# Minibinder mutations against a flavin reductase like protein

The target was a flavin reductase like domain-containing protein from Alphaproteobacteria.

Target sequence: MTHPIEAGLWREAMGGFLTGVTVVTTLSGDRIAGTAVNAFSAVSQSPPLLLVCLDRSSRSLEAIRSAGFFAVNILSETHMDVVRRFSSKSAEDRFQGVAHAPATTGAPVLTGSVAWFDCRVHAIHDGGDHEIVVGRVLELGSDKAAAPLAYHRGNIWCLNSREPVPEGRA

Starting binder sequence: SNLTLAEILENLRDELGSDQDDIAEELERLYEEAEERGDEEDMEKYQEAIDLVAEGIIGNYSARSVIQEAEERDERRRRQ

Predicted structure:
């Protein structure tokens, strides 16, 4: 006999894991499409693979499947307005005024990202109410000066007000 | 409006589908309409719905799970 996990308990437990915030971008026809997610992970360096998990009902997932490519954009502090559009009271267009340029696949890359990864879709696996989208990375970049956004317990945080913890000595 | 948090979200899913970005956009419009008419009760409900859906998008919770959380919140309110 199994006990269903309460939604509130699931969210509380999962929210305890500190993550960054990403925006996954692709094209739907000639228009930028995308959504924010924290469910991102490196998978492999050889071959270069990563994953993101997207809601099975997401139009962004449909766009990625149709296009066959996408970019993952790790958000910086300069993207606070982008994040707010996914929880904002007044956005007319989710990407209006957001600087971006196409990468090799054509996927839009957000200007000012901490890092970005231009991918072909490698595989899409069943993940229950989500799908696990594995990307083969064709091109990437990073900006060592960009400060990331953090996501923890349903809140977005800036890290610039904290000192890094020193590495231990060998 | 006498709709509960879960009823608000269920109605939007039924009307717009389960894409949470679409639901969030409509919730913003509904909030703005409540604000224009000075309906603070509806503003609070819509703001709570907005926050819950945003968490679903960013935190990787399905549209169904977001509605289930709303149902749990509605049930707690009924007991109090």
């Amino acid at each position: 006999m199994t006990h269903p996990i309460e939604a509130g308990l699931w969210r509380e437990a999962m929210g305890g894991f500190l993550t960054g915030v990403t925006v996954v971008t692709t094209l739907s026809g000639d228009r930028i499409a995308g959504t924010a997610v924290n469910a991102f992970s490196a998978v492999s360096q050889s071959p270069p693979l990563l994953l993101v998990c997207l809601d099975r009902s997401s139009r962004s997932l449909e766009a990625i499947r149709s296009a066959g490519f996408f970019a993952v954009n790790i958000l910086s502090e300069t993207h606070m307005d982008v994040v707010r559009r996914f929880s904002s009271k007044s956005a007319e267009d989710r990407f209006q005024g957001v600087a971006h340029a196409p990468a090799t696949t054509g996927a839009p890359v957000l200007t000012g990202s901490v890092a970005w990864f231009d991918c072909r879709v490698h595989a899409i696996h069943d993940g229950g109410d989500h799908e696990i989208v594995v990307g083969r990375v064709l091109e990437l970049g990073s900006d060592k000066a960009a400060a990331p956004l953090a996501y923890h317990r349903g809140n977005i945080w800036c890290l610039n007000s904290r000192e890094p913890v020193p590495e231990g000595r060998a | 409006s006498n709709l509960t948090l879960a009823e608000i979200l269920e109605n939007l899913r039924d009307e717009l589908g389960s894409d949470q970005d679409d639901i969030a956009e409509e919730l913003e419009r509904l909030y703005e309409e409540a604000e224009e008419r000075g309906d603070e009760e509806d503003m609070e409900k819509y703001q709570e719905a907005i926050d819950l859906v945003a968490e679903g998008i960013i935190g990787n919770y399905s549209a169904r799970s977001v509605i289930q959380e709303a149902e749990e919140r509605d049930e707690r309110r009924r007991r109090q």

All structures and outcomes here were computed predictions, and no affinity was measured.

1. The first candidate combined E69D, E72Y and R73Y in helix 4. Glu69 had hydrogen-bonded to the backbone of target Gly8 and lain against Arg11, Glu72 had bonded to the backbone of target Ala7 and Gly8, and Arg73 had no steady partner. Together, the mutations weakened predicted binding. The binder could not be placed reliably, perhaps because those backbone bonds were disturbed.

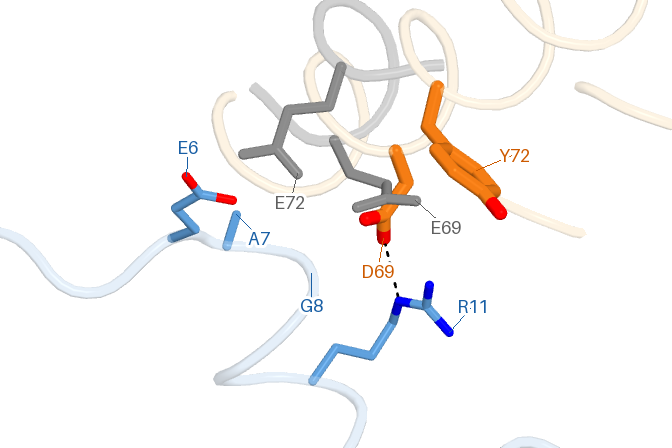
E69D and E72Y beside target Glu6, Ala7, Gly8 and Arg11, with old side chains gray, new ones orange and target residues blue. Here and below, any dashes link polar atoms that lie close in one sampled model; only those that persist from model to model count as bonds in the text.

2. A63G and E69M, also in helix 4, replaced an alanine that grazed target Asp55 and the glutamate beside target Gly8 and Arg11. Their effect, relative to the parent sequence, was to reduce predicted binding. No dependable pose emerged. Glycine may have loosened the helix, and methionine offered the arginine no opposite charge.

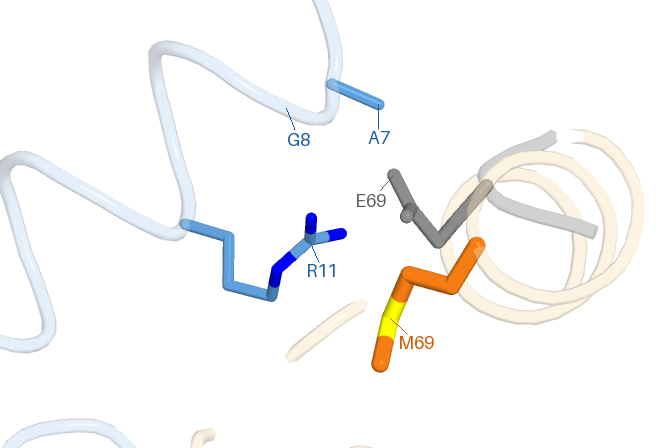
E69M beside target Ala7, Gly8 and Arg11.

3. Next came A24D, A54V and E69K. Ala24 in helix 2 had no lasting contact, Ala54 in helix 3 rested on target Ser87, and Glu69 met target Gly8 and Arg11. The changes seemed to hurt the prediction, leaving the docking uncertain. Lysine might have repelled the arginine, though its effect was not isolated.

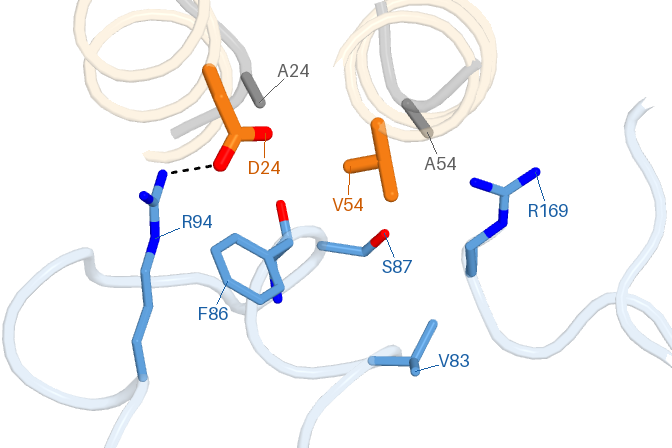
A54V and A24D with target Val83, Phe86, Ser87 and Arg94.

4. E55F and I58L in helix 3 came with Q68E. Glu55 had formed a salt bridge with target Arg11, Ile58 had leaned on target Tyr151 and shared a backbone hydrogen bond with Asn38, and Gln68 had brushed target Ala7. The set weakened predicted binding greatly. There was no trustworthy complex to inspect, but losing the salt bridge was a plausible cause.

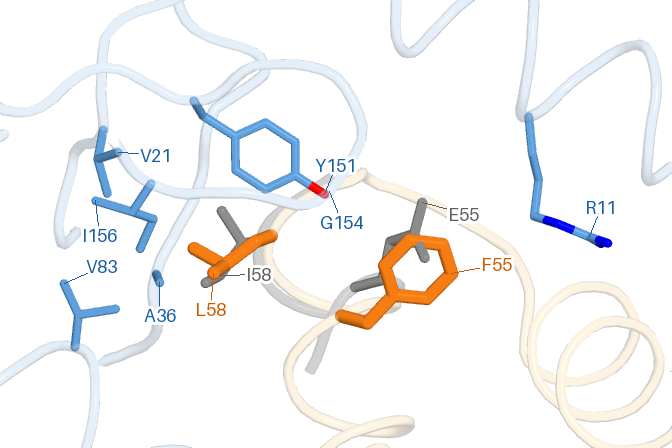
I58L and E55F among target Arg11, Ala36, Val83, Tyr151 and Ile156.

5. This candidate carried Y31R, I58H and S62R. Tyr31 had no regular partner, Ile58 met target Asn38 and Tyr151, and loop residue Ser62 hydrogen-bonded to target Asp129. What they did to modelled binding was reduce it sharply, with no settled pose. Histidine may have been too polar for its surroundings, or arginine too bulky for the serine's place.

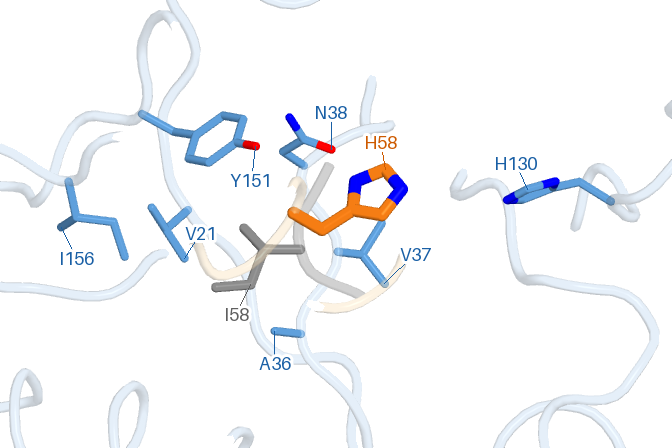
I58H among target Val21, Ala36, Asn38, Tyr151 and Ile156.

6. A24S added a hydroxyl at a helix 2 position with no steady target contact. The change seemed to do essentially nothing to predicted binding and was not kept. Ser24 did hydrogen-bond to the backbone of target Ser87, but that may only have repaid the cost of shedding water.

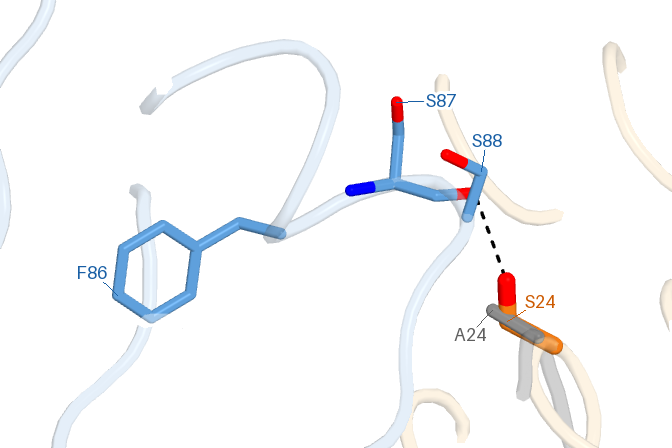
A24S beside target Phe86, Ser87 and Ser88.

7. E55L and E72Y removed the carboxylates that engaged target Arg11 and the backbone of target Ala7 and Gly8, respectively. The pair weakened predicted binding. The binder's position was left unresolved, and either lost polar anchor could have been responsible.

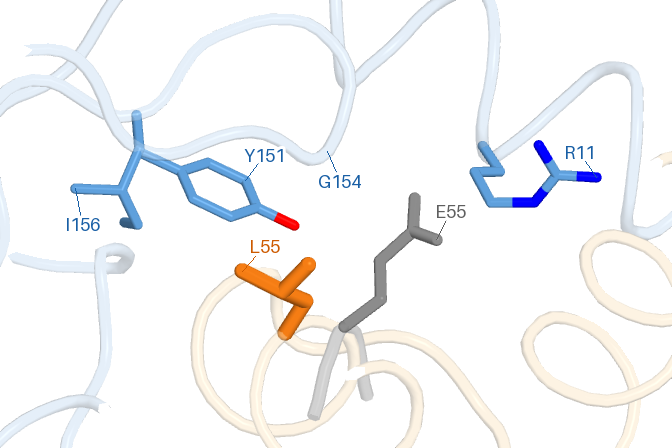
E55L with target Arg11, Tyr151, Gly154 and Ile156.

8. D21S was paired with I58F. Asp21 in helix 2 had hydrogen-bonded to target Thr35 and formed a salt bridge with Arg94, while the Ile58 side chain rested on target Tyr151. Their effect on predicted binding was to improve it, and this became the parent sequence. Phe58 nestled among target Ala36, Val83, Ser87, Tyr151 and Ile156, and Ser21 bonded to target Arg94 and the Phe86 backbone. Binder Asn60 also gained a bond to the backbone of target Cys53. The ring probably filled a largely hydrophobic pocket more completely, although the serine may have contributed.

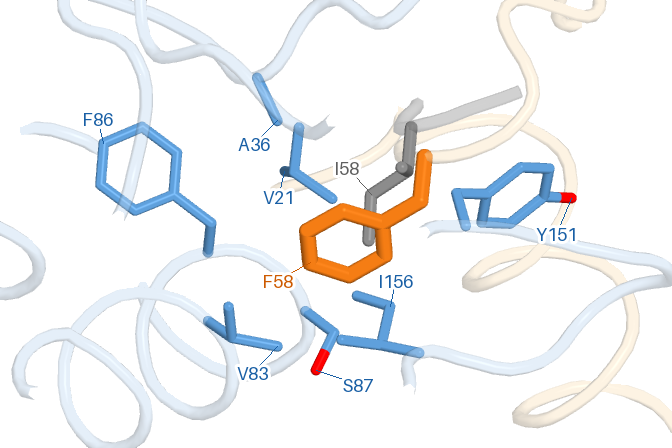
I58F among target Ala36, Val83, Phe86, Ser87, Tyr151 and Ile156.

9. D19E lengthened a loop residue that held target Arg59 by a salt bridge and a hydrogen bond to its backbone. It seemed to make little difference to the prediction and was set aside. Glu19 kept the hydrogen bond but traded the salt bridge for packing, apparently an even exchange.

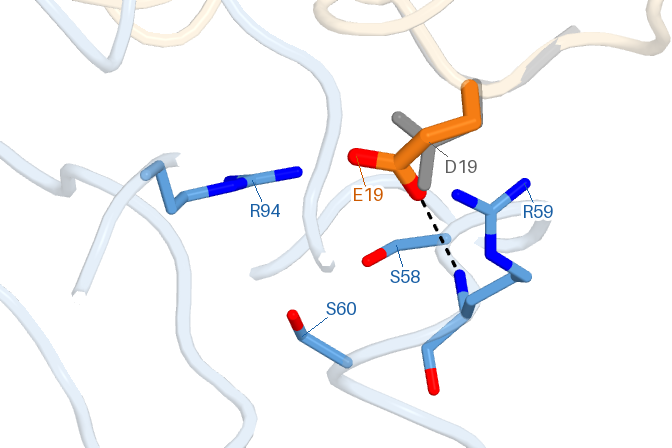
D19E beside target Ser58, Arg59, Ser60 and Arg94.

10. A54P, E55N and E69R replaced an alanine that skimmed target Ser87 and the glutamates now both salt-bridged to target Arg11. They weakened predicted binding severely, and no convincing pose remained. Arg11 had presumably lost its charge partners, and proline may also have distorted helix 3.

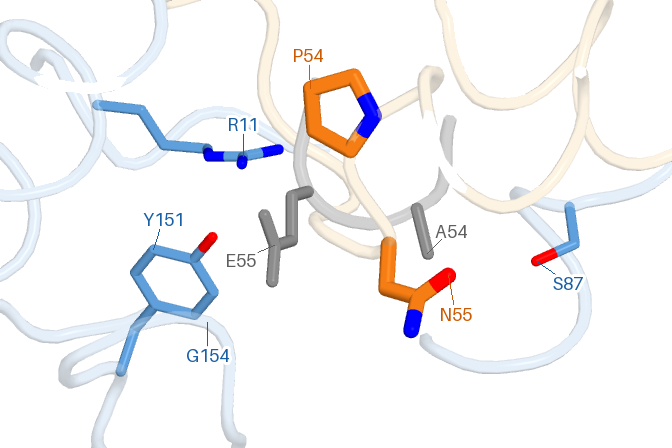
E55N and A54P with target Arg11, Ser87, Tyr151 and Gly154.

11. S21E and G59L enlarged small residues. Ser21 had bonded to target Phe86 and Arg94, and Gly59, at the end of helix 3, had lightly touched target Asn38 and Tyr151. Relative to the parent sequence, the result was a large drop in computed binding. Crowding at either site was possible, but the placement was too uncertain to tell.

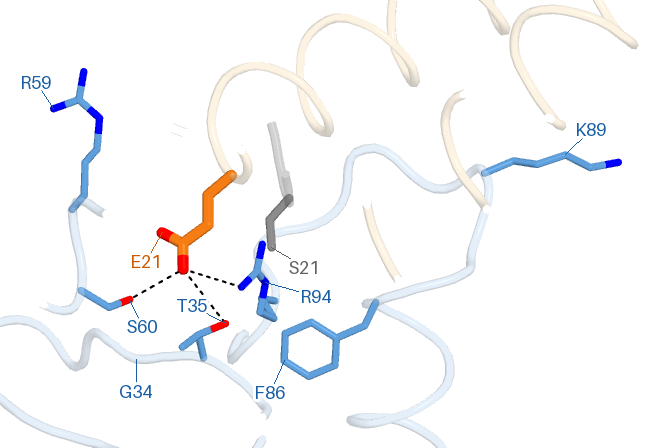
S21E among target Thr35, Arg59, Phe86, Lys89 and Arg94.

12. E55K alone reversed the charge of the residue that paired with target Arg11 and lay against Gly154. The change seemed to hurt predicted binding badly. Lys55 still touched target Arg11, but the salt bridge was gone, and binder Glu69 lost its bond to target Gly8. This argued that position 55 needed its negative charge, consistent with the earlier combinations that removed it.

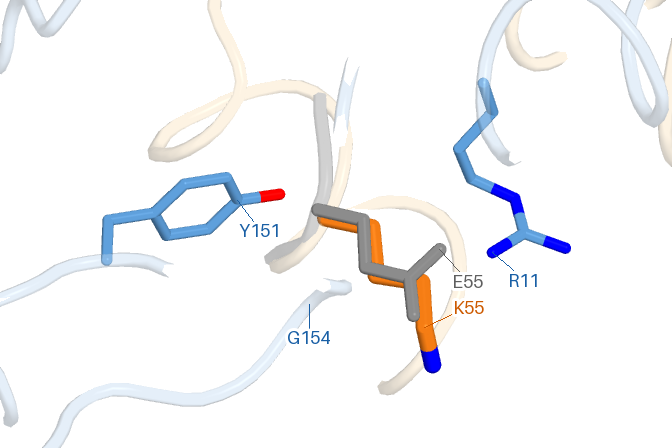
E55K beside target Arg11, Tyr151 and Gly154.

13. D19E returned with E44A and E69D. Asp19 had engaged target Arg59, Glu44 in helix 3 had no stable contact, and Glu69 had held target Gly8 and Arg11. The combination improved predicted binding and became the parent sequence. Glu19 lay along target Arg59 and bonded to its backbone, Asp69 kept the salt bridge to target Arg11 while touching Ala7, and Ala44 stayed clear. Binder Tyr61 gained contact with target Met14. The contacts did not clearly explain the gain, but E69D was evidently tolerated here, shifting suspicion in the first candidate toward the tyrosines.

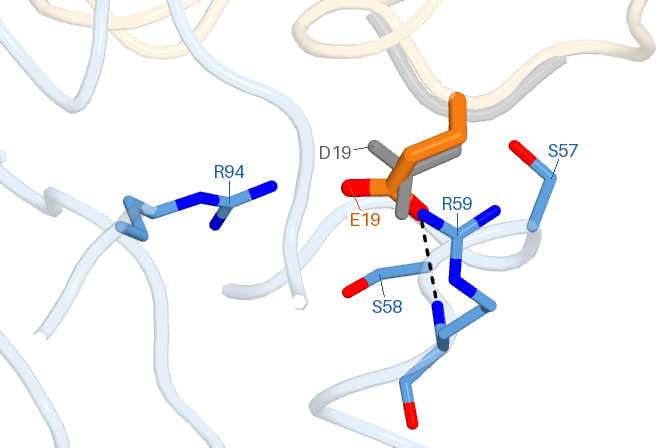
D19E beside target Ser57, Ser58, Arg59 and Arg94.

14. I57G removed a helix 3 side chain that rested on target Ser87. What this did to predicted binding was reduce it greatly, leaving no reliable pose. Glycine probably cost both packing and helix stability right beside binder Phe58.

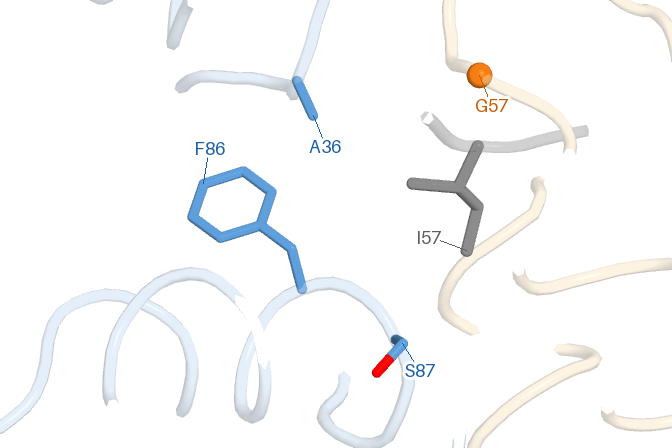
I57G laid onto the parent sequence's pose, with target Ala36, Phe86 and Ser87.

15. D22W and R73Q replaced a helix 2 aspartate salt-bridged to target Arg59 and a helix 4 arginine near the like charge of target Arg11. They weakened modelled binding markedly. Trp22 lay against target Arg59, Gln73 scarcely reached target Arg11, and binder Glu19 and Tyr61 lost packing on target Arg59 and Met14, respectively. Losing the salt bridge likely outweighed any relief of repulsion, though neither mutation was tried alone.

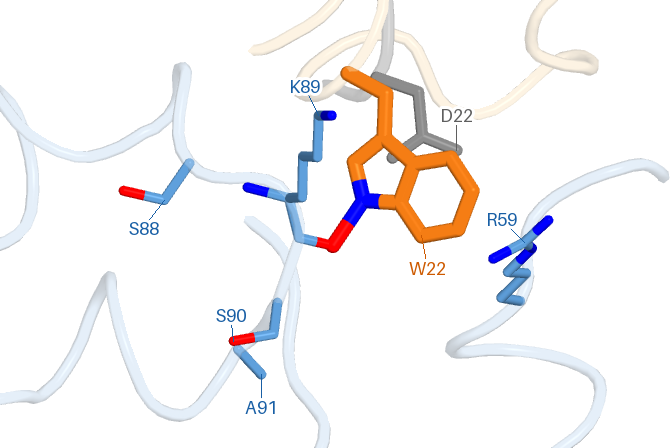
D22W with target Arg59, Ser88, Lys89, Ser90 and Ala91.

16. Q20K put a positive charge on helix 2, where glutamine had only just reached target Asp55. The change seemed to help predicted binding and was kept. Lys20 formed a salt bridge with that aspartate, the likely source of the gain. The backbone of binder Ser18 also bonded to target Ser57, while binder Asp69 lost contact with target Ala7.

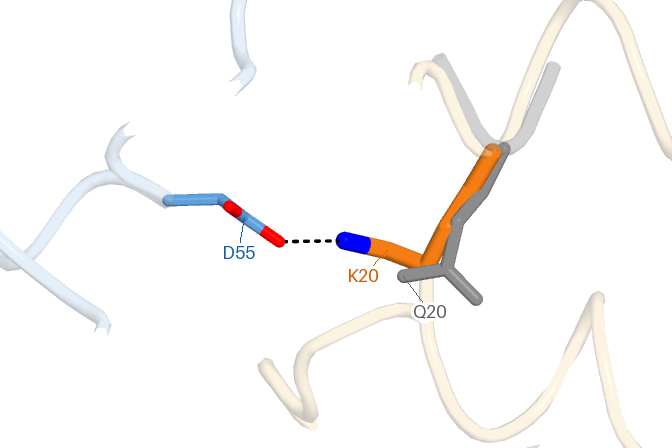
Q20K beside target Asp55.

Candidate 16 was the best overall. It carried D19E, Q20K, D21S, E44A, I58F and E69D, and its confidently predicted interface ranked far above that of the start.

Final binder sequence: SNLTLAEILENLRDELGSEKSDIAEELERLYEEAEERGDEEDMAKYQEAIDLVAEGIFGNYSARSVIQDAEERDERRRRQ

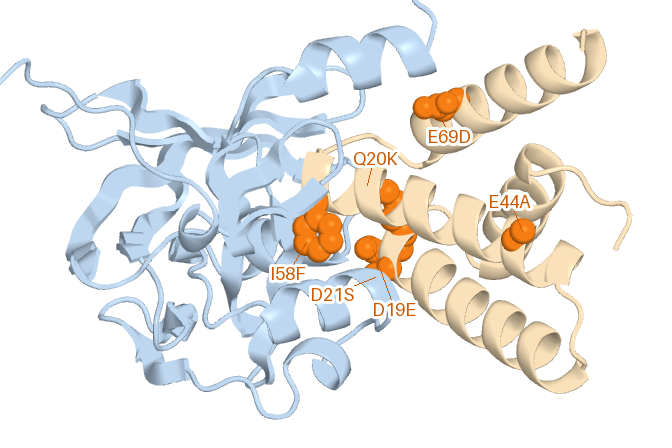
The final complex, with the target pale blue, the binder pale orange and side chains that differ from the start as orange spheres.

The predictions favored a binder with hydrophobic packing flanked by matched charges. Phe58 occupied the target pocket lined by Ala36, Val83, Phe86, Tyr151 and Ile156, though its benefit was seen only together with a small serine at 21. The preferred charges were acids at 55 and 69 for target Arg11, acids at 19 and 22 near target Arg59, and lysine at 20 for target Asp55. Single mutations gave the firmest support to binder Glu55, Ile57 and Lys20.

In the binder's loop, Asn60 and Ser62 supplied hydrogen bonds to target Cys53, His130 and Asp129, and Tyr61 covered target Trp10, Arg11 and Met14, although positions 60 and 61 were never varied. Binder Glu72 held the backbone of target Ala7 and Gly8. The predictions most clearly disfavored charge reversal at 55 and glycine at 57. On the weaker evidence of combined mutations, they also disfavored losing the acids at 22, 69 or 72, and placing larger side chains at 21, 54, 59 or 62.